Side-chain swaps in a minibinder against a cytoplasmic protein

The target, a cytoplasmic protein or one domain of it: MTQEKEIRWLGSSYRDLLAFPEEPRRQAGFQLGKIQAGLDPDDWKPFDTIGPGTREIRIREENGIFRVMYVTKFAEALYVLHCMQKKTQKLAPRDRLIAETRYRAIINDRKP

The starting minibinder: MEIKELINKPFKEILGIVLSVKKKAEKFKDLSSIDDDELFVIVLKAFLENLPKDLSPENVEKVIDMADKIIEVVRSN

Predicted starting complex, target first:
Amino acid sequence: MTQEKEIRWLGSSYRDLLAFPEEPRRQAGFQLGKIQAGLDPDDWKPFDTIGPGTREIRIREENGIFRVMYVTKFAEALYVLHCMQKKTQKLAPRDRLIAETRYRAIINDRKP
Amino acid sequence: MEIKELINKPFKEILGIVLSVKKKAEKFKDLSSIDDDELFVIVLKAFLENLPKDLSPENVEKVIDMADKIIEVVRSN
Repeated sequence: MTQEKEIRWLGSSYRDLLAFPEEPRRQAGFQLGKIQAGLDPDDWKPFDTIGPGTREIRIREENGIFRVMYVTKFAEALYVLHCMQKKTQKLAPRDRLIAETRYRAIINDRKP
Repeated sequence: MEIKELINKPFKEILGIVLSVKKKAEKFKDLSSIDDDELFVIVLKAFLENLPKDLSPENVEKVIDMADKIIEVVRSN
């Protein structure tokens, strides 16, 4: 049977996820595991303005919203672009630019 | 301009790029009035404008790291 997708963490994204508080960290791992197995996470939204096929997992906790931006449309891997905690519902310009820049680098690295 | 060229540039030249972009974007604001996230965006955009558009994931991370380091230097002065 097909194997779960490998996760490829861009830059500091893995370390940033590990820095989440314990509860959202465990939830993020669970949701990423579902995505590796071809399932949708419980709470997600498209973010195609970062790049086509970009999605984000939203993890709501008492003290904020934790977000994991990812792309699964490529056959070779689940790419995690950026992990962040937000005080507001809007993606901060810094986080948007990081995710966009990493997305573009994946596309460039995949070109023939 | 290569990543090695950017990393090796004297701090004065890098700061000049940052100040030029700041001046265009926010006119007449001094750096101390810009929060770190906003300054990061200004610096990273300036770097990306001066570098090839086909950067590898590894090189993108070097540029991101350099932008963070510039913020640290600017704020420590």

The site lay mainly along a target helix running through Pro93 to Asp109, beside a loop containing target Gly11. Binder helices 3 and 4 faced its nonpolar Leu97 and Ile98 and its positively charged Arg94 and Arg102. The binder had 77 residues, so higher numbers belong to the target, and lower ones to the binder unless marked otherwise.

All structures and outcomes here were computed, not measured. Each round was built on, and compared with, the best design so far, called the template.

1. Asp37→Gln and Phe40→Ile changed two helix 3 residues that rested against Arg94, with Phe40 also touching Ile98. Predicted affinity fell sharply, and the starting design remained the template. No reliable bound arrangement emerged, so contacts could not explain the loss.

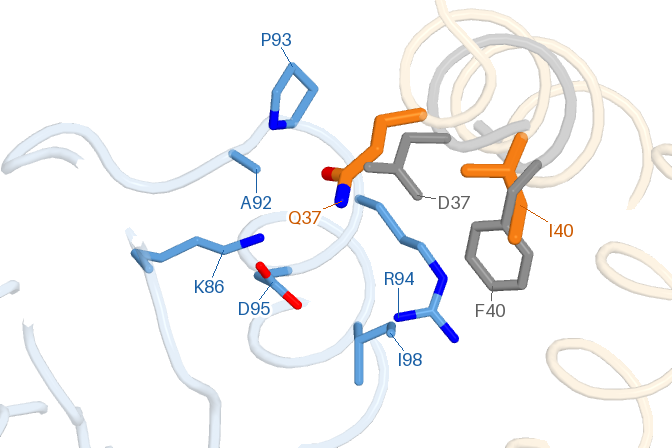
Asp37→Gln and Phe40→Ile near target Arg94 and Ile98, with old side chains gray, new ones orange and target residues blue. Dashes in these pictures mark polar contacts in a single prediction; the description keeps to bonds found in a majority of the models.

2. Lys22→Ala altered a helix 2 residue with no lasting target contact, and Pro57→Thr a helix 4 residue lying against Ala105 and Asp109. The modelled interface improved, and both swaps entered the template. Thr57 kept those partners, reached target Leu10 and Ile106, and hydrogen-bonded to Asp109 through backbone and side chain. The Leu55 backbone also bonded to Asn108. Unlike proline, threonine offers a backbone NH and a hydroxyl to a carboxylate, a plausible benefit, although neither swap was tested alone.

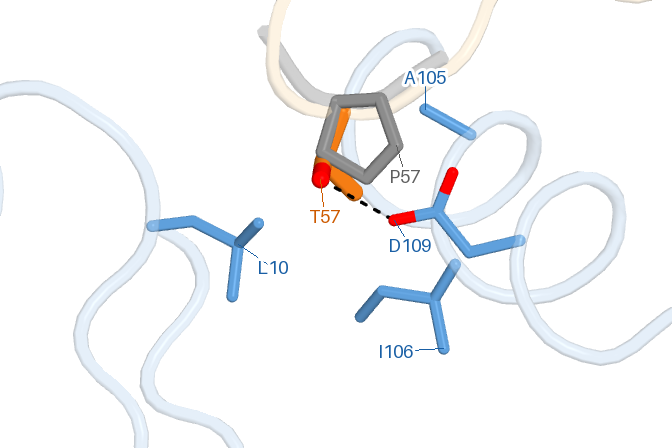
Pro57→Thr among target Leu10, Ala105, Ile106 and Asp109.

3. Phe40→His, Val41→Phe, Leu44→Glu and Asp68→Arg came together. The first three positions covered Pro93, Arg94, Leu97 and Ile98, while Asp68 formed a salt bridge with Arg94. The variant was expected to be a much weaker binder and was dropped. His40 lost Ile98, Phe41 added Leu97, and Glu44 left Leu97 to pair with Arg94. Arg68 hydrogen-bonded to target Ser12 but sat near Arg94 and Arg102, so repulsion probably compounded the lost packing.

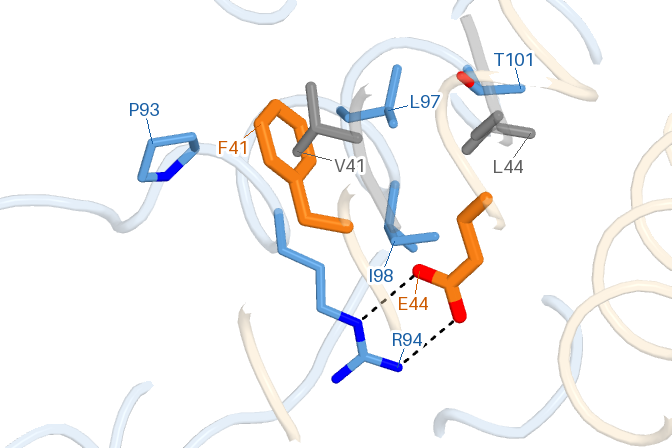
Val41→Phe and Leu44→Glu near target Pro93, Arg94 and Leu97.

4. Ser56→Asn changed a loop residue that grazed Ala105 and Asp109, and Asn59→Asp one without a steady partner. Predicted affinity hardly moved, so the template stood. The new side chains remained just as peripheral.

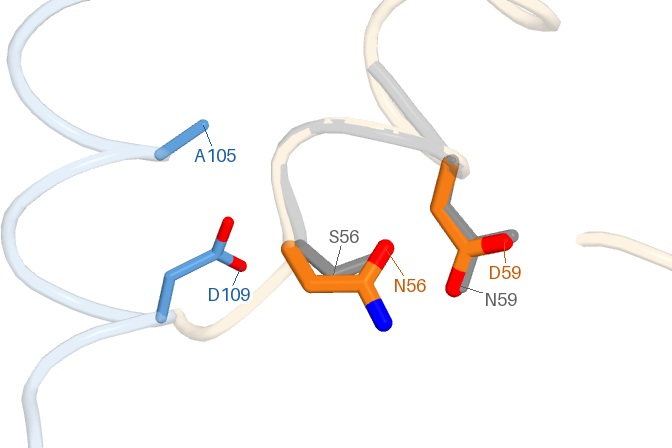
Ser56→Asn and Asn59→Asp with target Ala105 and Asp109.

5. Glu2→Thr, Lys27→Gly and Ile34→Leu, all in loops off the interface, accompanied Asp68→Glu at the salt bridge to Arg94. Predicted affinity rose, and all four were carried forward. Glu68 kept the bridge, and the others still made no steady contact. Glutamate's extra reach may have helped, but the contacts did not explain the gain.

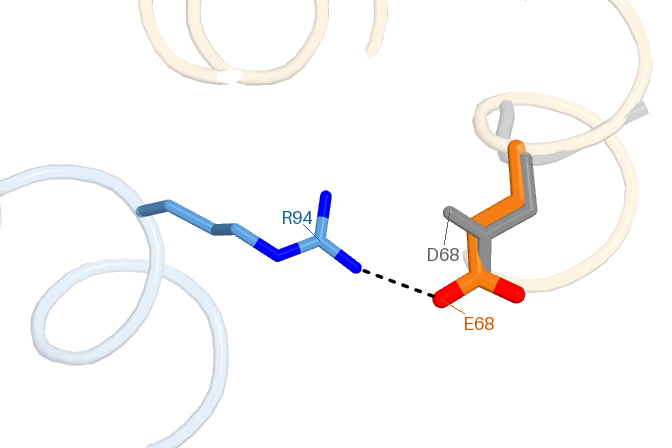
Asp68→Glu beside target Arg94.

6. Lys12→Glu and Leu19→Ile changed helix 2 residues that did not engage the target. The modelled interface was about as good as before, and neither was kept. Both positions stayed out of contact, which probably explains why even a charge reversal mattered little.

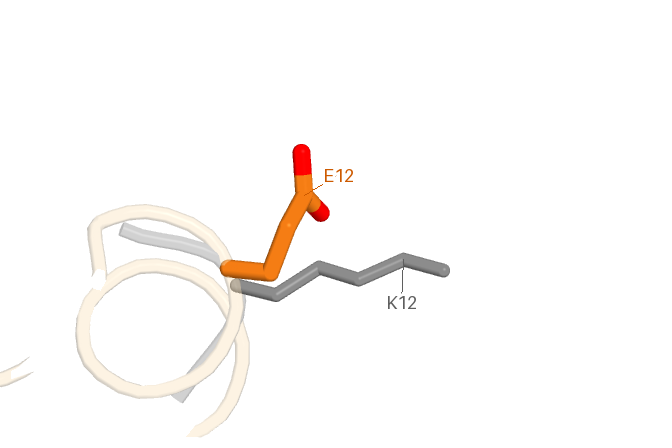
Binder Lys12→Glu, with no target residue near enough to draw.

7. This round combined Phe40→Tyr, Lys45→Ala, Leu48→Phe and Glu68→Ser. Phe40 had touched Arg94 and Ile98, Lys45 had brushed Leu97, Leu48 had met Thr101, and Glu68 had paired with Arg94. The modelled interface deteriorated badly, leaving the template unchanged. Phe48 retained Thr101, but Tyr40 lost Ile98, and Ala45 and Ser68 disengaged. A new salt bridge from Asp37 to Arg94 apparently could not compensate.

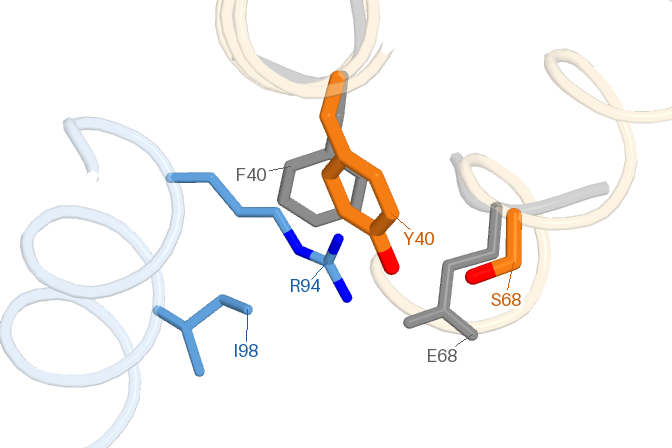
Phe40→Tyr and Glu68→Ser near target Arg94 and Ile98.

8. Val18→Thr lay off the interface, while Val60→Thr replaced a side chain nestled against Thr101 and Ala105. This design was expected to be a weaker binder and was set aside. Thr60 kept both neighbors. Each swap traded a methyl for a hydroxyl, which may have been costly either at the interface or within the binder's fold.

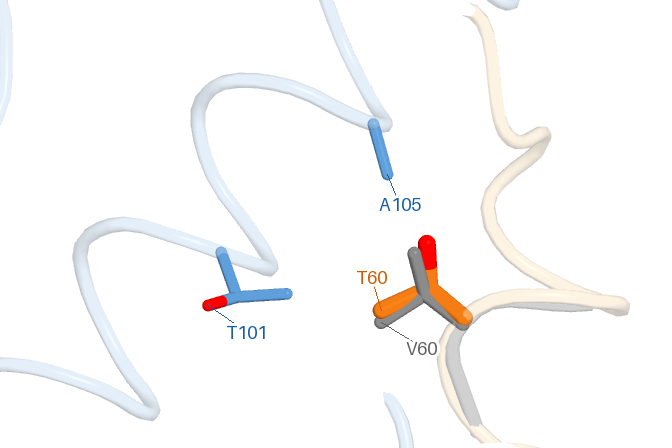
Val60→Thr against target Thr101 and Ala105.

9. Phe40→Arg and Leu48→Phe altered the packing against Arg94, Ile98 and Thr101. With them came Lys53→Pro, where the backbone bonded to Asn108, and Ser56→Asn at the rim. Predicted affinity fell steeply, and nothing was retained. Arg40 had no steady partner and Pro53 lost the hydrogen bond, although Phe48 added Leu97 and a backbone bond to Arg104. A positive side chain probably suited the surroundings of Arg94 poorly.

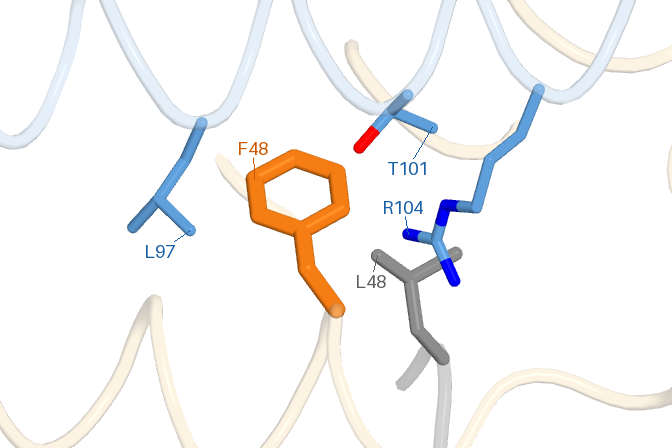
Leu48→Phe with target Leu97, Thr101 and Arg104.

10. Phe40→Leu, Asp54→Ser, Glu61→Asp and Glu68→Asp each reduced side-chain size. Phe40 had covered Arg94 and Ile98, Asp54 had skimmed Asn108, and the glutamates had paired with Arg102 and Arg94, respectively. The result, expected to be a far weaker binder, was discarded. Both salt bridges survived, and Asp61 bonded to the backbone of target Ser12. However, Leu40 missed Ile98 and Leu48 left Thr101, suggesting that polar contacts could not replace helix 3 packing.

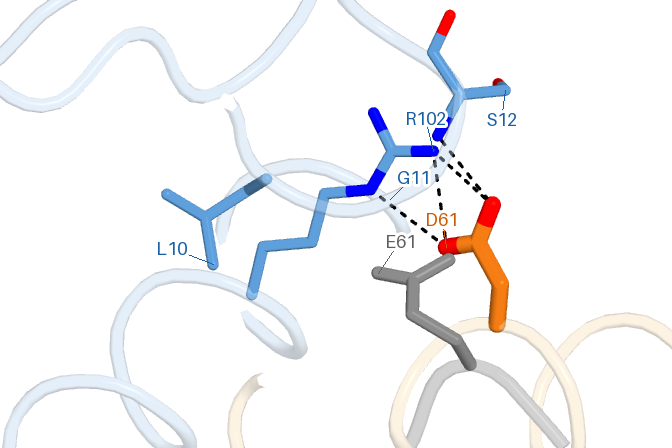
Glu61→Asp near target Gly11, Ser12 and Arg102.

11. Phe40→Ile, at the Arg94 and Ile98 contact, joined Lys53→Gln, Ser56→Asn and Glu61→Ile. Lys53 had bonded to Asn108, Ser56 had been marginal, and Glu61 had touched target Gly11 while pairing with Arg102. The modelled interface deteriorated greatly, and the template stayed. Ile61 still met target Gly11, but the salt bridge, Lys53's hydrogen bond and position 40's contact with Ile98 were gone. Any of these losses could have contributed.

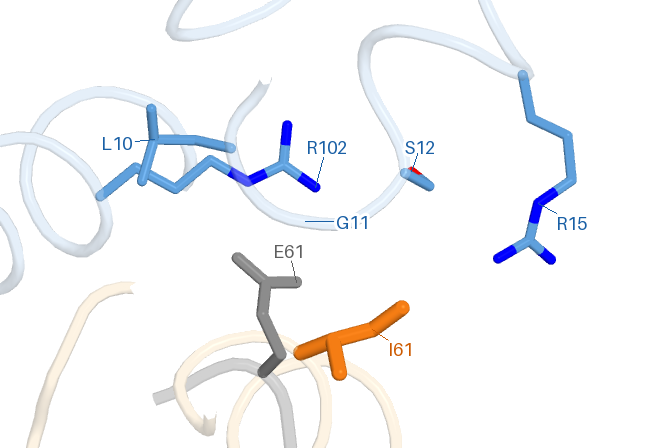
Glu61→Ile near target Gly11 and Arg102.

12. Leu44→Phe replaced a partner of Leu97, and Ile64→Met a residue in faint contact with Ile98 and Arg102. Predicted affinity held roughly level, and neither was adopted. Phe44 spanned Leu97 and Thr101, Met64 settled against Ile98, and Asp37 paired with Arg94. These positions seemed to tolerate other nonpolar shapes, though the extra contacts brought no clear benefit.

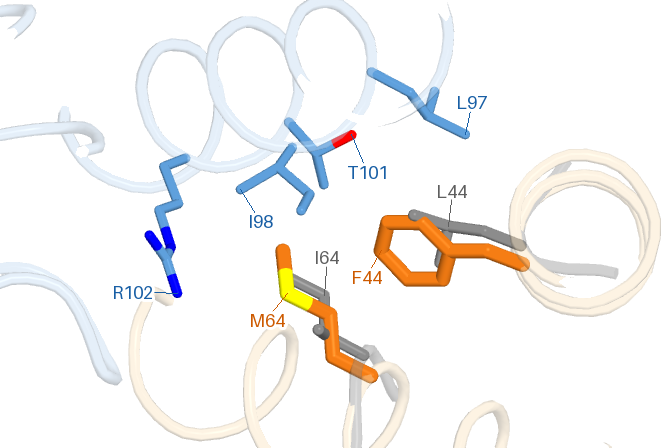
Leu44→Phe and Ile64→Met with target Leu97, Ile98, Thr101 and Arg102.

13. Asp37→Tyr and Phe40→Tyr changed two neighbors of Arg94, the latter also touching Ile98. A large fall in predicted affinity ruled the pair out. Both tyrosines met Pro93, Tyr40 lacked Ile98, and farther along Leu48 lost Thr101 and Lys53 lost Asn108. The added bulk may have disturbed the seating of helix 3.

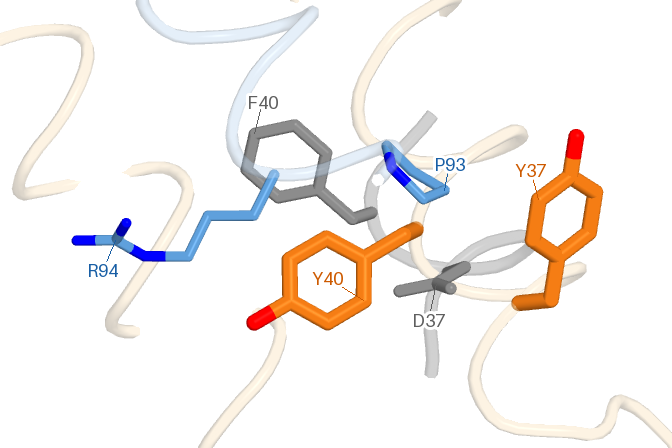
Phe40→Tyr and Asp37→Tyr near target Pro93 and Arg94, with the old binder overlaid on the new pose.

14. Phe40→Trp enlarged the ring on Arg94 and Ile98, while Lys45→Gln changed a residue just reaching Leu97. The variant was expected to be a weaker binder and was not kept. Both positions held their contacts, but Val41 lost Arg94. The larger ring perhaps filled the same role with a poorer fit.

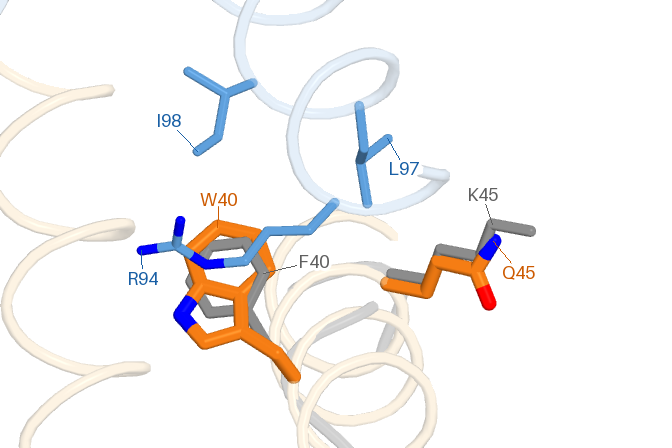
Phe40→Trp and Lys45→Gln beside target Arg94, Leu97 and Ile98.

15. Phe40→Ser and Val41→Ile altered the cover over Pro93, Arg94, Leu97 and Ile98. Val60→Thr and Glu61→Lys changed partners of target Thr101, Ala105, Gly11 and Arg102. The modelled interface deteriorated severely, and all four were rejected. The binder shifted, leaving Ser40 on Pro93, Ile41 scarcely engaged, Thr60 on Thr101 and Arg102, and Lys61 unpartnered. Removing the ring and reversing the charge facing Arg102 were both plausible causes.

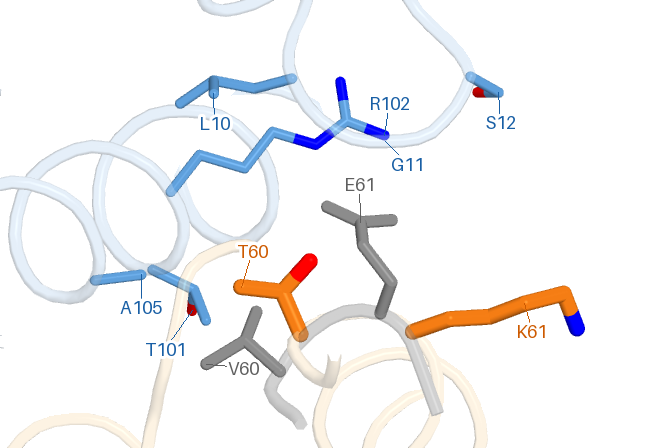
Val60→Thr and Glu61→Lys near target Gly11, Thr101, Arg102 and Ala105.

16. The swaps were Phe40→Arg, Leu48→Glu, Leu55→Val and Val60→Ala. Leu55 had bonded to Asn108, and the others had lain along Arg94, Ile98, Thr101 and Ala105. Predicted affinity fell far below that of the template, which was retained. In a shifted pose, Val55 kept its bond, but Arg40 disengaged, Ala60 scarcely reached the target, and Glu48 approached Glu100. Lost packing and like-charge repulsion probably both mattered.

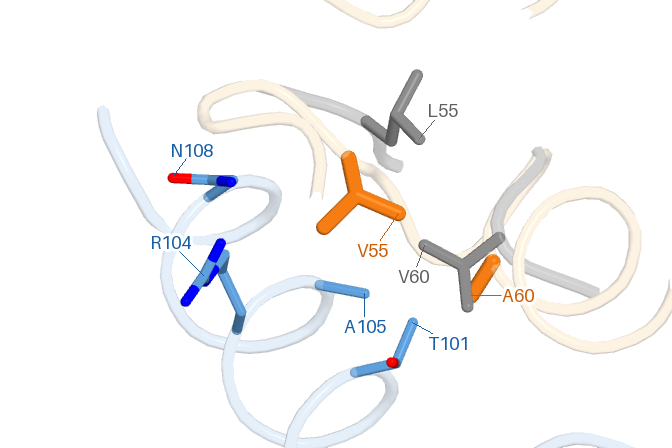
Leu55→Val and Val60→Ala with target Thr101, Arg104, Ala105 and Asn108.

17. Phe40→Tyr added a hydroxyl to the ring on Arg94 and Ile98, and Ser56→Asp charged a residue bordering Ala105 and Asp109. This design was expected to be a much weaker binder and was abandoned. Tyr40 kept both partners, but Asp56 lay near the negative Asp109, Val41 lost Arg94, and Lys53 lost Asn108. Repulsion, the hydroxyl, or both may have been responsible.

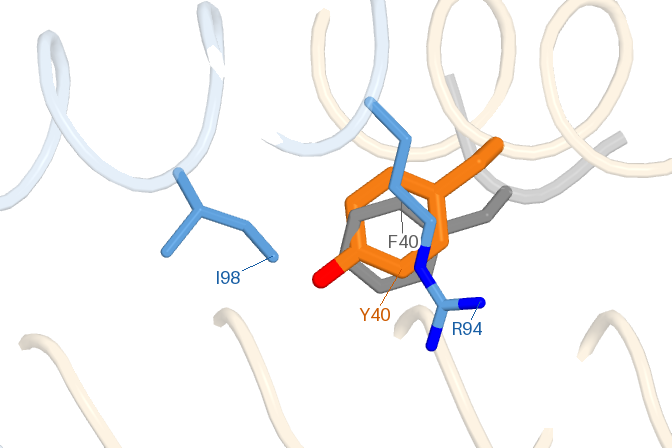
Phe40→Tyr against target Arg94 and Ile98.

The best design overall was the template from round 5: MTIKELINKPFKEILGIVLSVAKKAEGFKDLSSLDDDELFVIVLKAFLENLPKDLSTENVEKVIDMAEKIIEVVRSN

It carried Glu2→Thr, Lys22→Ala, Lys27→Gly, Ile34→Leu, Pro57→Thr and Asp68→Glu. Its interface was confidently modelled, and its predicted affinity was far above the starting design's.

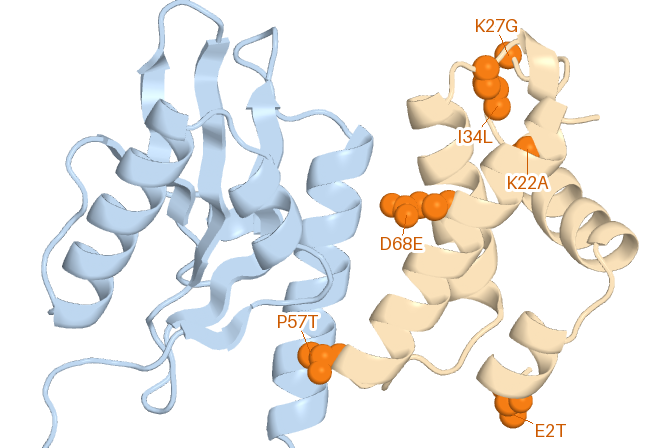
The final complex, with the target pale blue, the binder pale orange and side chains differing from the start as orange spheres.

For this target, the predictions favored a nonpolar strip of Phe40, Val41, Leu44, Leu48 and Val60 along the helix from Pro93 to Ala105. Phenylalanine appeared best suited to span Arg94 and Ile98: every round replacing Phe40 fared worse, although none changed it alone. Position 44 seemed more accommodating, accepting phenylalanine alongside Met64.

Around that strip, the predictions favored acidic side chains at 61 and 68 facing Arg102 and Arg94, a hydrogen-bond donor such as Thr57 facing Asp109, and backbone bonds from 53 and 55 to Asn108. They disfavored designs that put polar or charged residues into the strip, positive charges near Arg94 and Arg102, or negative charges beside Glu100 and Asp109.